Reading a minibinder interface, mutant by mutant

The surface this binder covers lies on an acetyltransferase family protein. It includes a loop rich in glycine and proline and, beside it, a largely hydrophobic patch where strands meet the end of a helix. The binder is an 87-residue minibinder. All structures and outcomes described here are computed predictions, not laboratory measurements.

Target sequence: MQTNPRLNIRQVTWSNPVGADLRRAQQAELDARFGTADHEPGPPPSGADCAVFLVAYDKGSGQPVGCGGLRLLDATTAEIKRLYVLPYTRGSGVASSILAALEAEAFKQGITRIKAEAGSAQPDGRNFYENSGFEPVPNFGPYVGVEHSYCYAKSIHARSAAHTAMA

Starting binder: MNPFELLRKNPKMREALKKLAAKYGFSPLYIIAPNGEVHAVDAKQGKAFVIDREGRVRALSFEEYRRYLEEHGTPEQLRAFEELVSK

A model of the two together, with the target as the first chain:
């Protein structure tokens, strides 16, 4: 399966300081784009529910370059939370590599569907999901009725022989 | 505790959560796995569901669940729950 030879992507605890710094950088960027710190419609993820959390490191420099996590929505559906890459690494495949790692972990855990949300102030996030095989779906959960939220979903099936779930 | 792993390894818990989702829809917004349990909170129904390893389900009001978290949960779990119900 596809690996990125320049990246070391590993699961870390939510409290890992590198991951926490990345999440703070994401929040600062989003707060600026939305013009308020109060823009996330539902509960923010926490160490209590975001049990899958990954940090990507550049192997050459040893520097962290991005992160992403998953939390459960139900027994077979998970939501992507805190998918973020540092600005200077954008356009180099880091976000796609983190997404592939999240999808692989989701599949290993028996998840059949991944959902995501991006706000109207995040056109790059919306474009990313649309180019990553996600389909637009009606807003779900806390996003129902939120006009600035755009929701996406991607099915993870064993039906296709090319997936990481092949033995 | 990793709720993904707990649910994957415990078919009775998975079945119980599937039955809850079928009955109440896909409204649980918050699933955690303290002490080998899975908790699901349904803001629309105003209920929390505690599922044990045998797949037994306890339905708690938000007030009962708050007390449950105060006694058996962590400060982070209680804070996350209180934030959820405030929205």
């Amino acid at each position: 399966m596809q690996t990125n030879p320049r990246l070391n992507i590993r699961q870390v605890t939510w409290s890992n300081p590198v991951g926490a710094d990345l999440r703070r950088a994401q929040q600062a960027e989003l707060d600026a784009r939305f013009g308020t710190a109060d823009h996330e419609p539902g509960p923010p993820p926490s160490g209590a529910d975001c049990a899958v959390f990954l940090v990507a490191y550049d192997k050459g420099s040893g520097q962290p370059v991005g992160c992403g996590g998953l939390r459960l929505l139900d027994a077979t559906t998970a939501e992507i939370k805190r998918l973020y890459v540092l600005p200077y690494t954008r356009g180099s495949g880091v976000a796609s590599s983190i997404l592939a790692a999240l999808e692989a972990e989701a599949f290993k855990q028996g998840i059949t569907r991944i959902k995501a949300e991006a706000g109207s102030a995040q056109p790059d996030g919306r474009n990313f999901y649309e180019n990553s095989g996600f389909e637009p779906v009606p807003n779900f959960g806390p996003y129902v009725g939120v006009e600035h939220s755009y929701c996406y979903a991607k099915s993870i099936h064993a039906r296709s022989a090319a997936h990481t779930a092949m033995a | 505790m990793n709720p993904f792993e707990l649910l994957r390894k415990n078919p009775k818990m998975r079945e119980a959560l599937k039955k809850l989702a079928a009955k109440y829809g896909f409204s649980p917004l918050y699933i955690i796995a303290p002490n080998g349990e899975v908790h699901a909170v349904d803001a629309k129904q105003g209920k929390a569901f505690v599922i044990d390893r045998e797949g037994r389900v306890r339905a708690l009001s938000f007030e009962e669940y708050r007390r449950y978290l105060e006694e058996h949960g962590t400060p982070e779990q209680l804070r996350a729950f209180e934030e959820l119900v405030s929205k």

Each mutant is made from the reference, meaning the best design so far, and is compared with it. The starting binder is the first reference, and mutations always name binder residues.

F26Y adds a hydroxyl to a loop phenylalanine that rests against the target's D74. The mutant is predicted to perform worse against the target than the reference. It has no reliable bound structure, so any explanation is tentative, but the hydroxyl may be hard to accommodate where the plain ring fits.

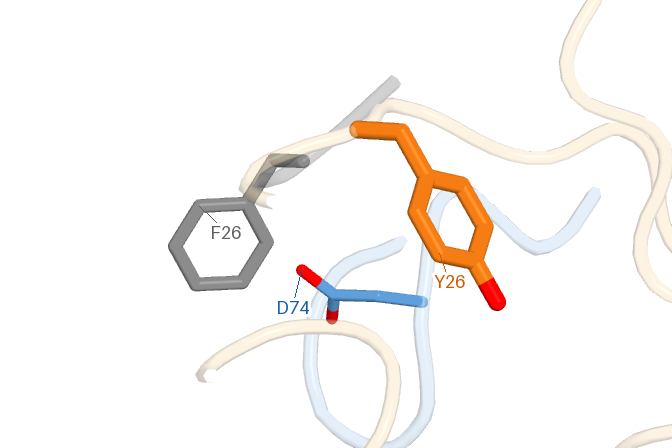
F26Y is overlaid on the reference pose near target D74, with the old side chain in gray, the new one in orange and the target in blue. Only one of the repeated predictions is pictured each time, with dashes for its possible hydrogen bonds; the text follows the consensus of the predictions, so the two can differ.

K87A shortens the binder's last residue, a lysine that lies against target G42 and hydrogen-bonds to the backbone of target E40 and G42. If you make this mutation, predicted binding goes down sharply. A methyl side chain cannot donate hydrogen bonds, so this end of the binder probably loses its hold on the loop.

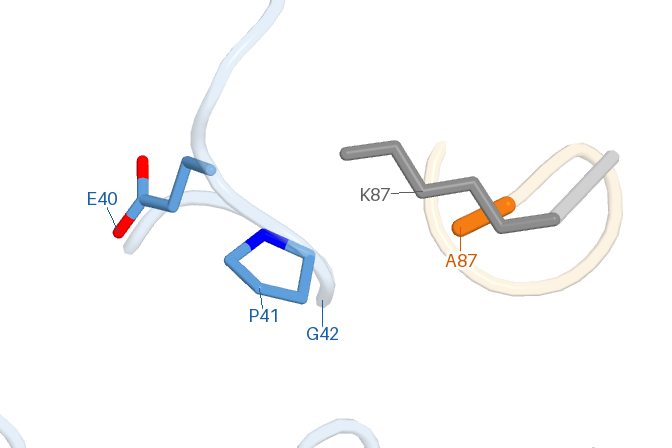
K87A is overlaid on the reference pose beside target E40, P41 and G42.

F4Y and R8N change the binder's first helix together. F4 sits among target A51, V52, L70, R71, L72, A78, Q109 and I111, while R8 hydrogen-bonds to target Q109. The mutant's predicted engagement with the target fades markedly. Tyrosine may bury a hydroxyl in a mostly nonpolar pocket, and asparagine may fall short of Q109, but the two effects cannot be separated.

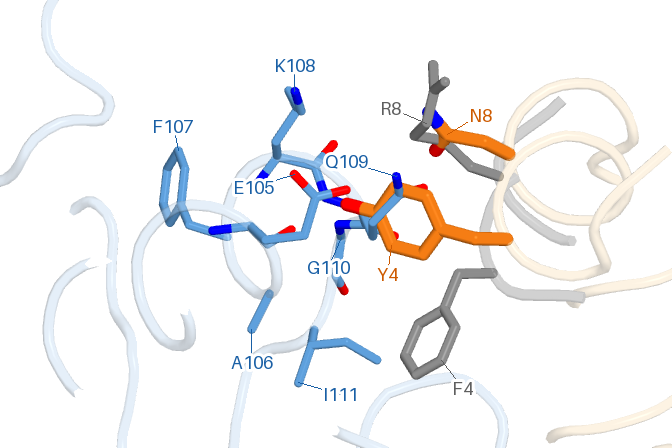
F4Y and R8N are overlaid on the reference pose near target K108, Q109 and I111.

K18N and K87R replace two lysines. K18, in the second helix, only grazes target A75 and T76, while K87 bonds to the backbone of target E40 and G42. Under these mutations, computed affinity goes up substantially, and both are carried forward in a new reference.

Binder N18 still grazes target A75. R87 keeps the backbone bonds and also lies against target P44. Elsewhere, binder L29 now meets target G141 and P142, and binder I31 meets target L73. Arginine's broad, flat end may suit a loop offering both carbonyls and proline rings, although neither mutation can be credited alone.

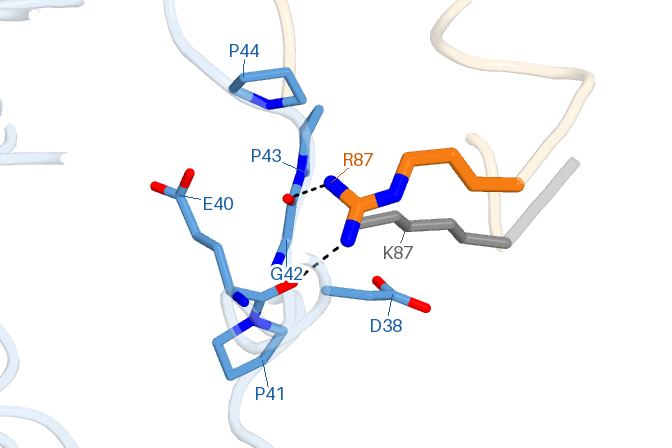
K87R is shown with target D38 and E40 through P44.

E76K and A80S alter the fourth helix, where E76 brushes target G47 and A48, and A80 brushes target S46. After these mutations, predicted affinity is much lower. Such light contacts do not explain the drop. The charge reversal could matter, as could serine's weaker preference for helices.

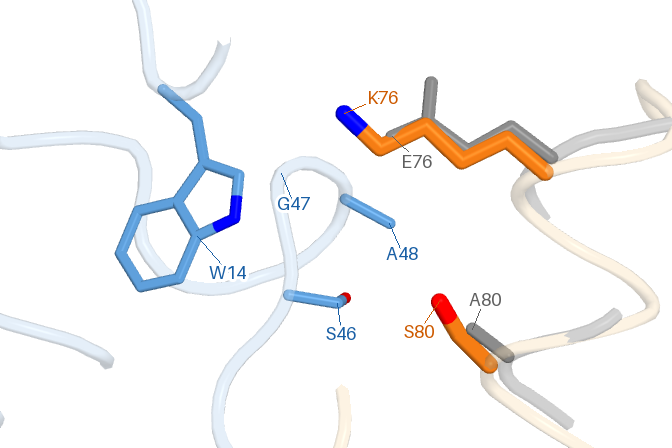
E76K and A80S are overlaid on the reference pose near target W14, S46, G47 and A48.

K44L and R87H replace two loop residues that hydrogen-bond to the target's backbone, K44 at G141 and R87 at E40 and G42. With both in place, the target is expected to be engaged far less well than by the reference. Leucine's side chain cannot form hydrogen bonds, and histidine is shorter than arginine and usually neutral, so either could be responsible.

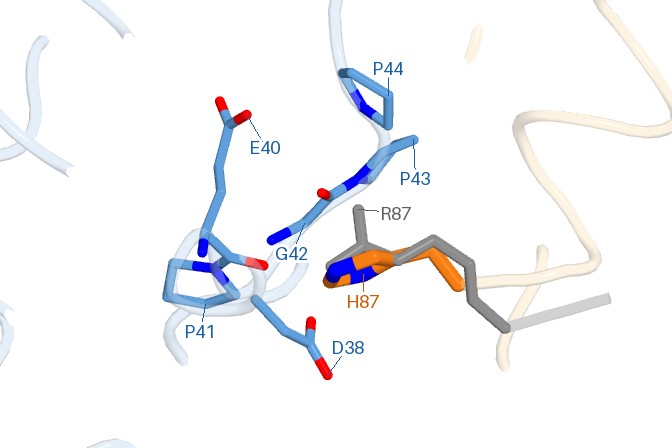
R87H is overlaid on the reference pose beside target E40 through P44.

F4M puts a flexible chain in place of the ring in the pocket around target V52, L70, L72 and I111. The mutant is predicted to perform far worse than the reference. Methionine still touches target A51, L70, L72, Q109 and I111, but misses V52, R71 and A78. The hydrogen bonds from binder R8 to target Q109 and binder K44 to target G141 also disappear, suggesting that the ring helps position the whole binder.

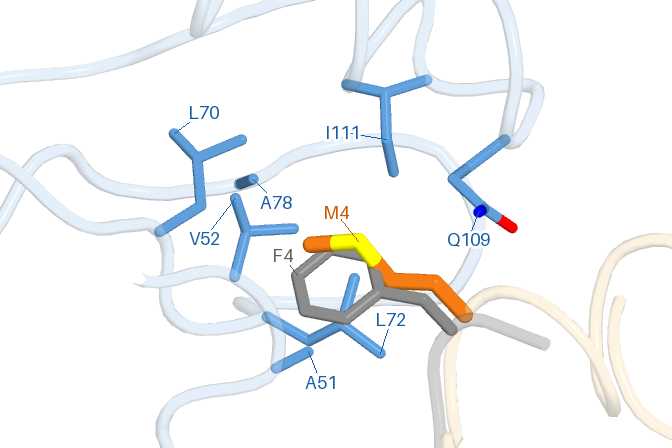
F4M is shown among target A51, V52, L70, L72, A78, Q109 and I111.

F4V offers the same pocket a small, branched side chain. If you make this mutation, modelled binding goes down steeply, and no dependable bound arrangement emerges. Valine probably leaves much of the pocket empty, and it is also less comfortable in a helix.

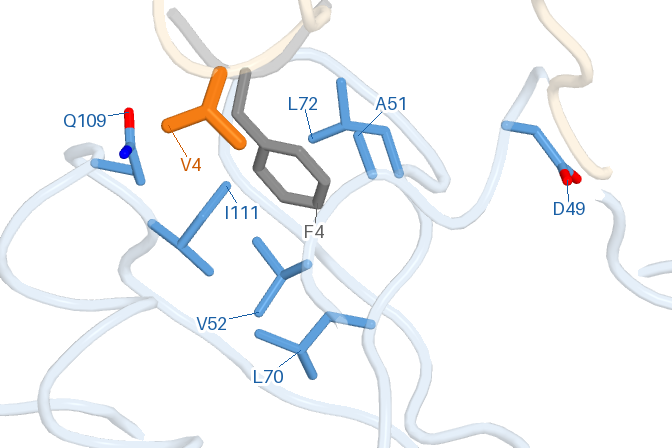
F4V is overlaid on the reference pose among target V52, L70, L72 and I111.

F4L and N18A pair a leucine at the pocket with an alanine where asparagine skims target A75. The mutant's engagement is predicted to weaken greatly. Losing the ring is a plausible cause, but this pair alone cannot tell us how much each mutation contributes.

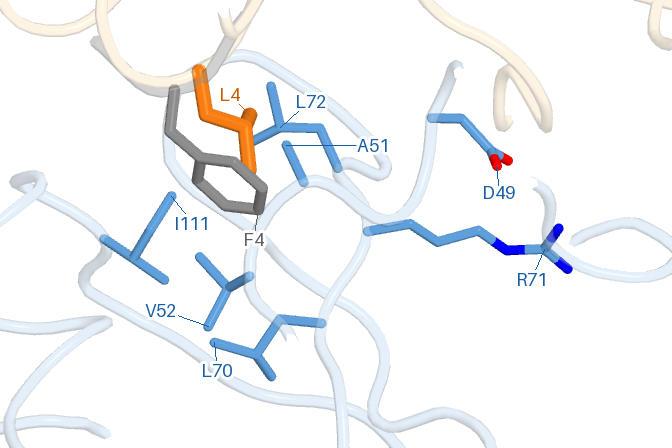
F4L is overlaid on the reference pose near target V52, L70, R71 and L72.

F4L by itself replaces the pocket's phenylalanine while leaving binder N18 intact. Under this mutation, computed affinity goes down sharply. Leucine is therefore enough to cause a large loss without N18A. It is hydrophobic and favors helices, so the missing quality is probably the size and flat shape of the ring.

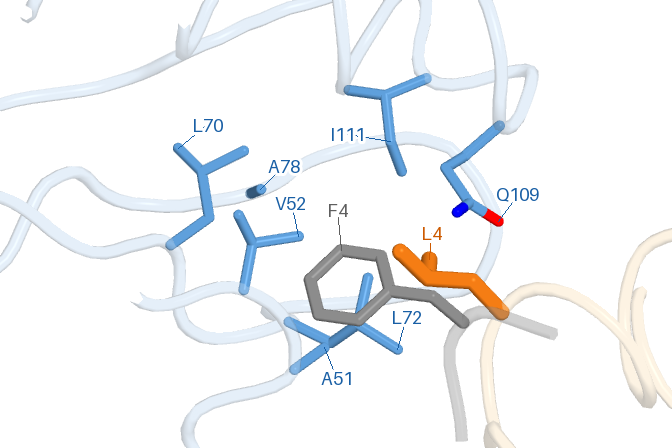
F4L is shown among target V52, L70, L72, A78 and I111.

P3I replaces the proline that begins the first helix and touches target A51 and L72. After this mutation, expected affinity is far lower. Proline restricts the backbone and may help aim the neighboring F4, whereas isoleucine could loosen that geometry or crowd the pocket's rim.

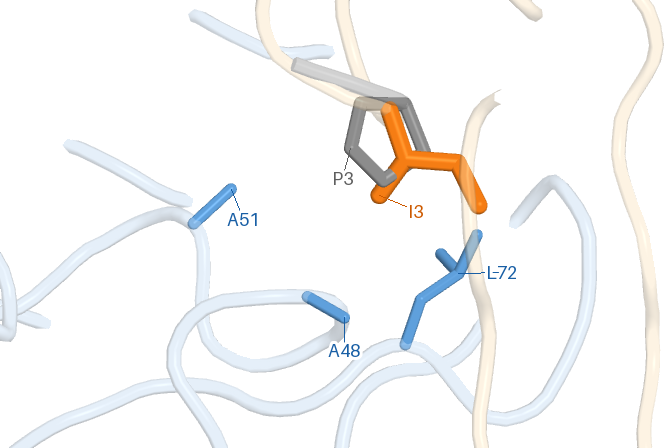
P3I is shown with target A48, A51 and L72.

N18L exchanges a polar side chain, in marginal contact with target A75, for a hydrophobic one of similar size. With leucine in place, the target is predicted to be engaged much more weakly than by the reference. The contacts offer no clear explanation, though a position at the edge of the interface may prefer a residue that interacts well with water.

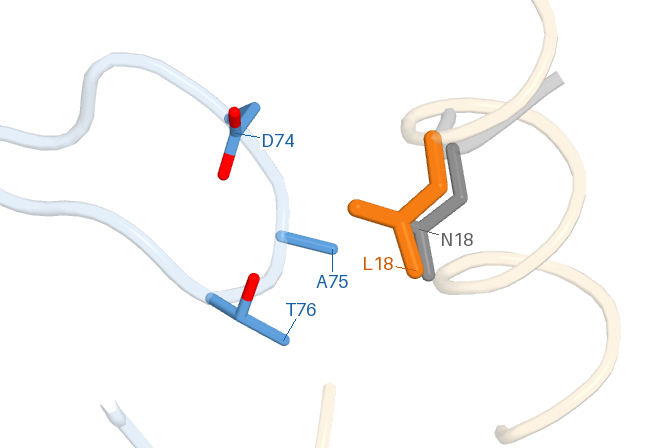
N18L is overlaid on the reference pose near target D74, A75 and T76.

Y30L removes an aromatic ring from the binder's first strand, where it lies against target D49. The mutant is predicted to perform far better than the reference and takes its place, adding Y30L to K18N and K87R.

Leucine keeps the contact with target D49, and binder E76 now settles against target A48. Binder P3 no longer packs against target A51, and binder K44 loses its hydrogen bond to target G141, so neither interaction appears essential. The smaller side chain may let the binder sit more snugly against the loop around target A48.

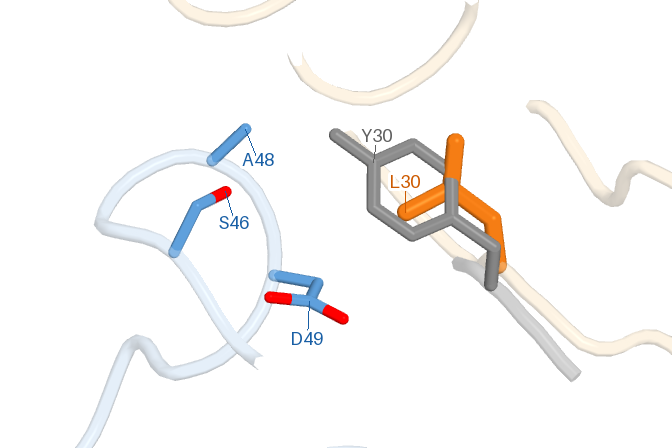
Y30L is shown with target S46, A48 and D49.

N2M and E83W make two polar positions larger and more hydrophobic. N2 touches target A51, and E83, in the fourth helix, rests on target P44. If you make both mutations, predicted binding goes down considerably. Tryptophan can stack well on proline, but here it may be too bulky. Methionine may also disturb the start of the first helix, which asparagine is well suited to cap.

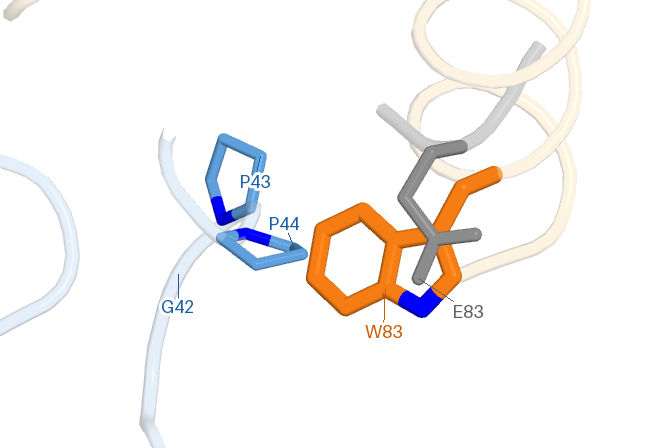
E83W is shown beside target G42, P43 and P44.

F4K substitutes lysine for the ring surrounded by target V52, L70, L72 and I111. The mutant's modelled engagement fades severely, and it cannot be placed on the target with confidence. Burying a charge among these nonpolar side chains is probably costly, in addition to the lost packing.

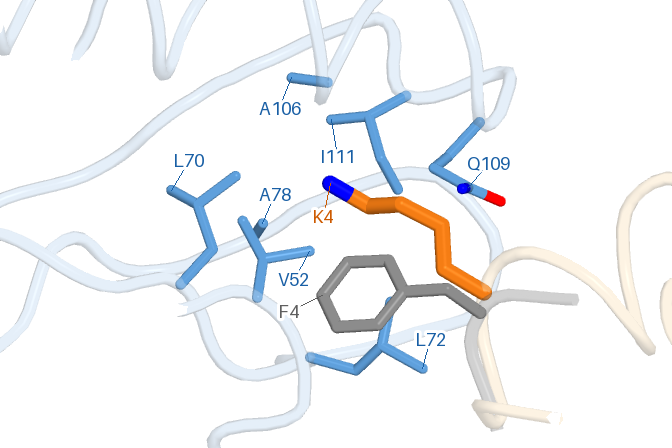
F4K is overlaid on the reference pose among target V52, L70, L72 and I111.

The best design overall carries K18N, Y30L and K87R. It is predicted to bind far better than the starting binder, and its interface is modelled with confidence.

Final binder: MNPFELLRKNPKMREALNKLAAKYGFSPLLIIAPNGEVHAVDAKQGKAFVIDREGRVRALSFEEYRRYLEEHGTPEQLRAFEELVSR

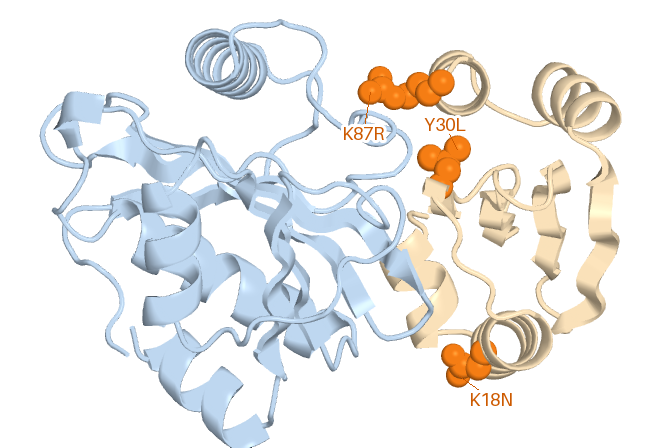
The final complex shows the target in pale blue and the binder in pale orange, with side chains that differ from the start as orange spheres.

For this target, the predictions favor phenylalanine at binder position 4, filling the pocket around target V52, L70, L72 and I111, with proline before it at position 3. Binder R8 adds a hydrogen bond to target Q109 nearby. At position 87 they favor a long hydrogen-bond donor, arginine in the best design, that reaches the backbone of target E40 and G42. At position 30 they prefer leucine to tyrosine against target D49. That leucine belongs to a hydrophobic stretch, binder L29 to I32, which covers the target's loop together with binder E76, Q77, E83 and L84.

The predictions argue against aliphatic or charged replacements at binder position 4, isoleucine at 3, leucine at 18, tyrosine at 26 and alanine at 87. Tyrosine at 4, histidine at 87, lysine at 76 and tryptophan at 83 also call for caution, though each appears only alongside another mutation.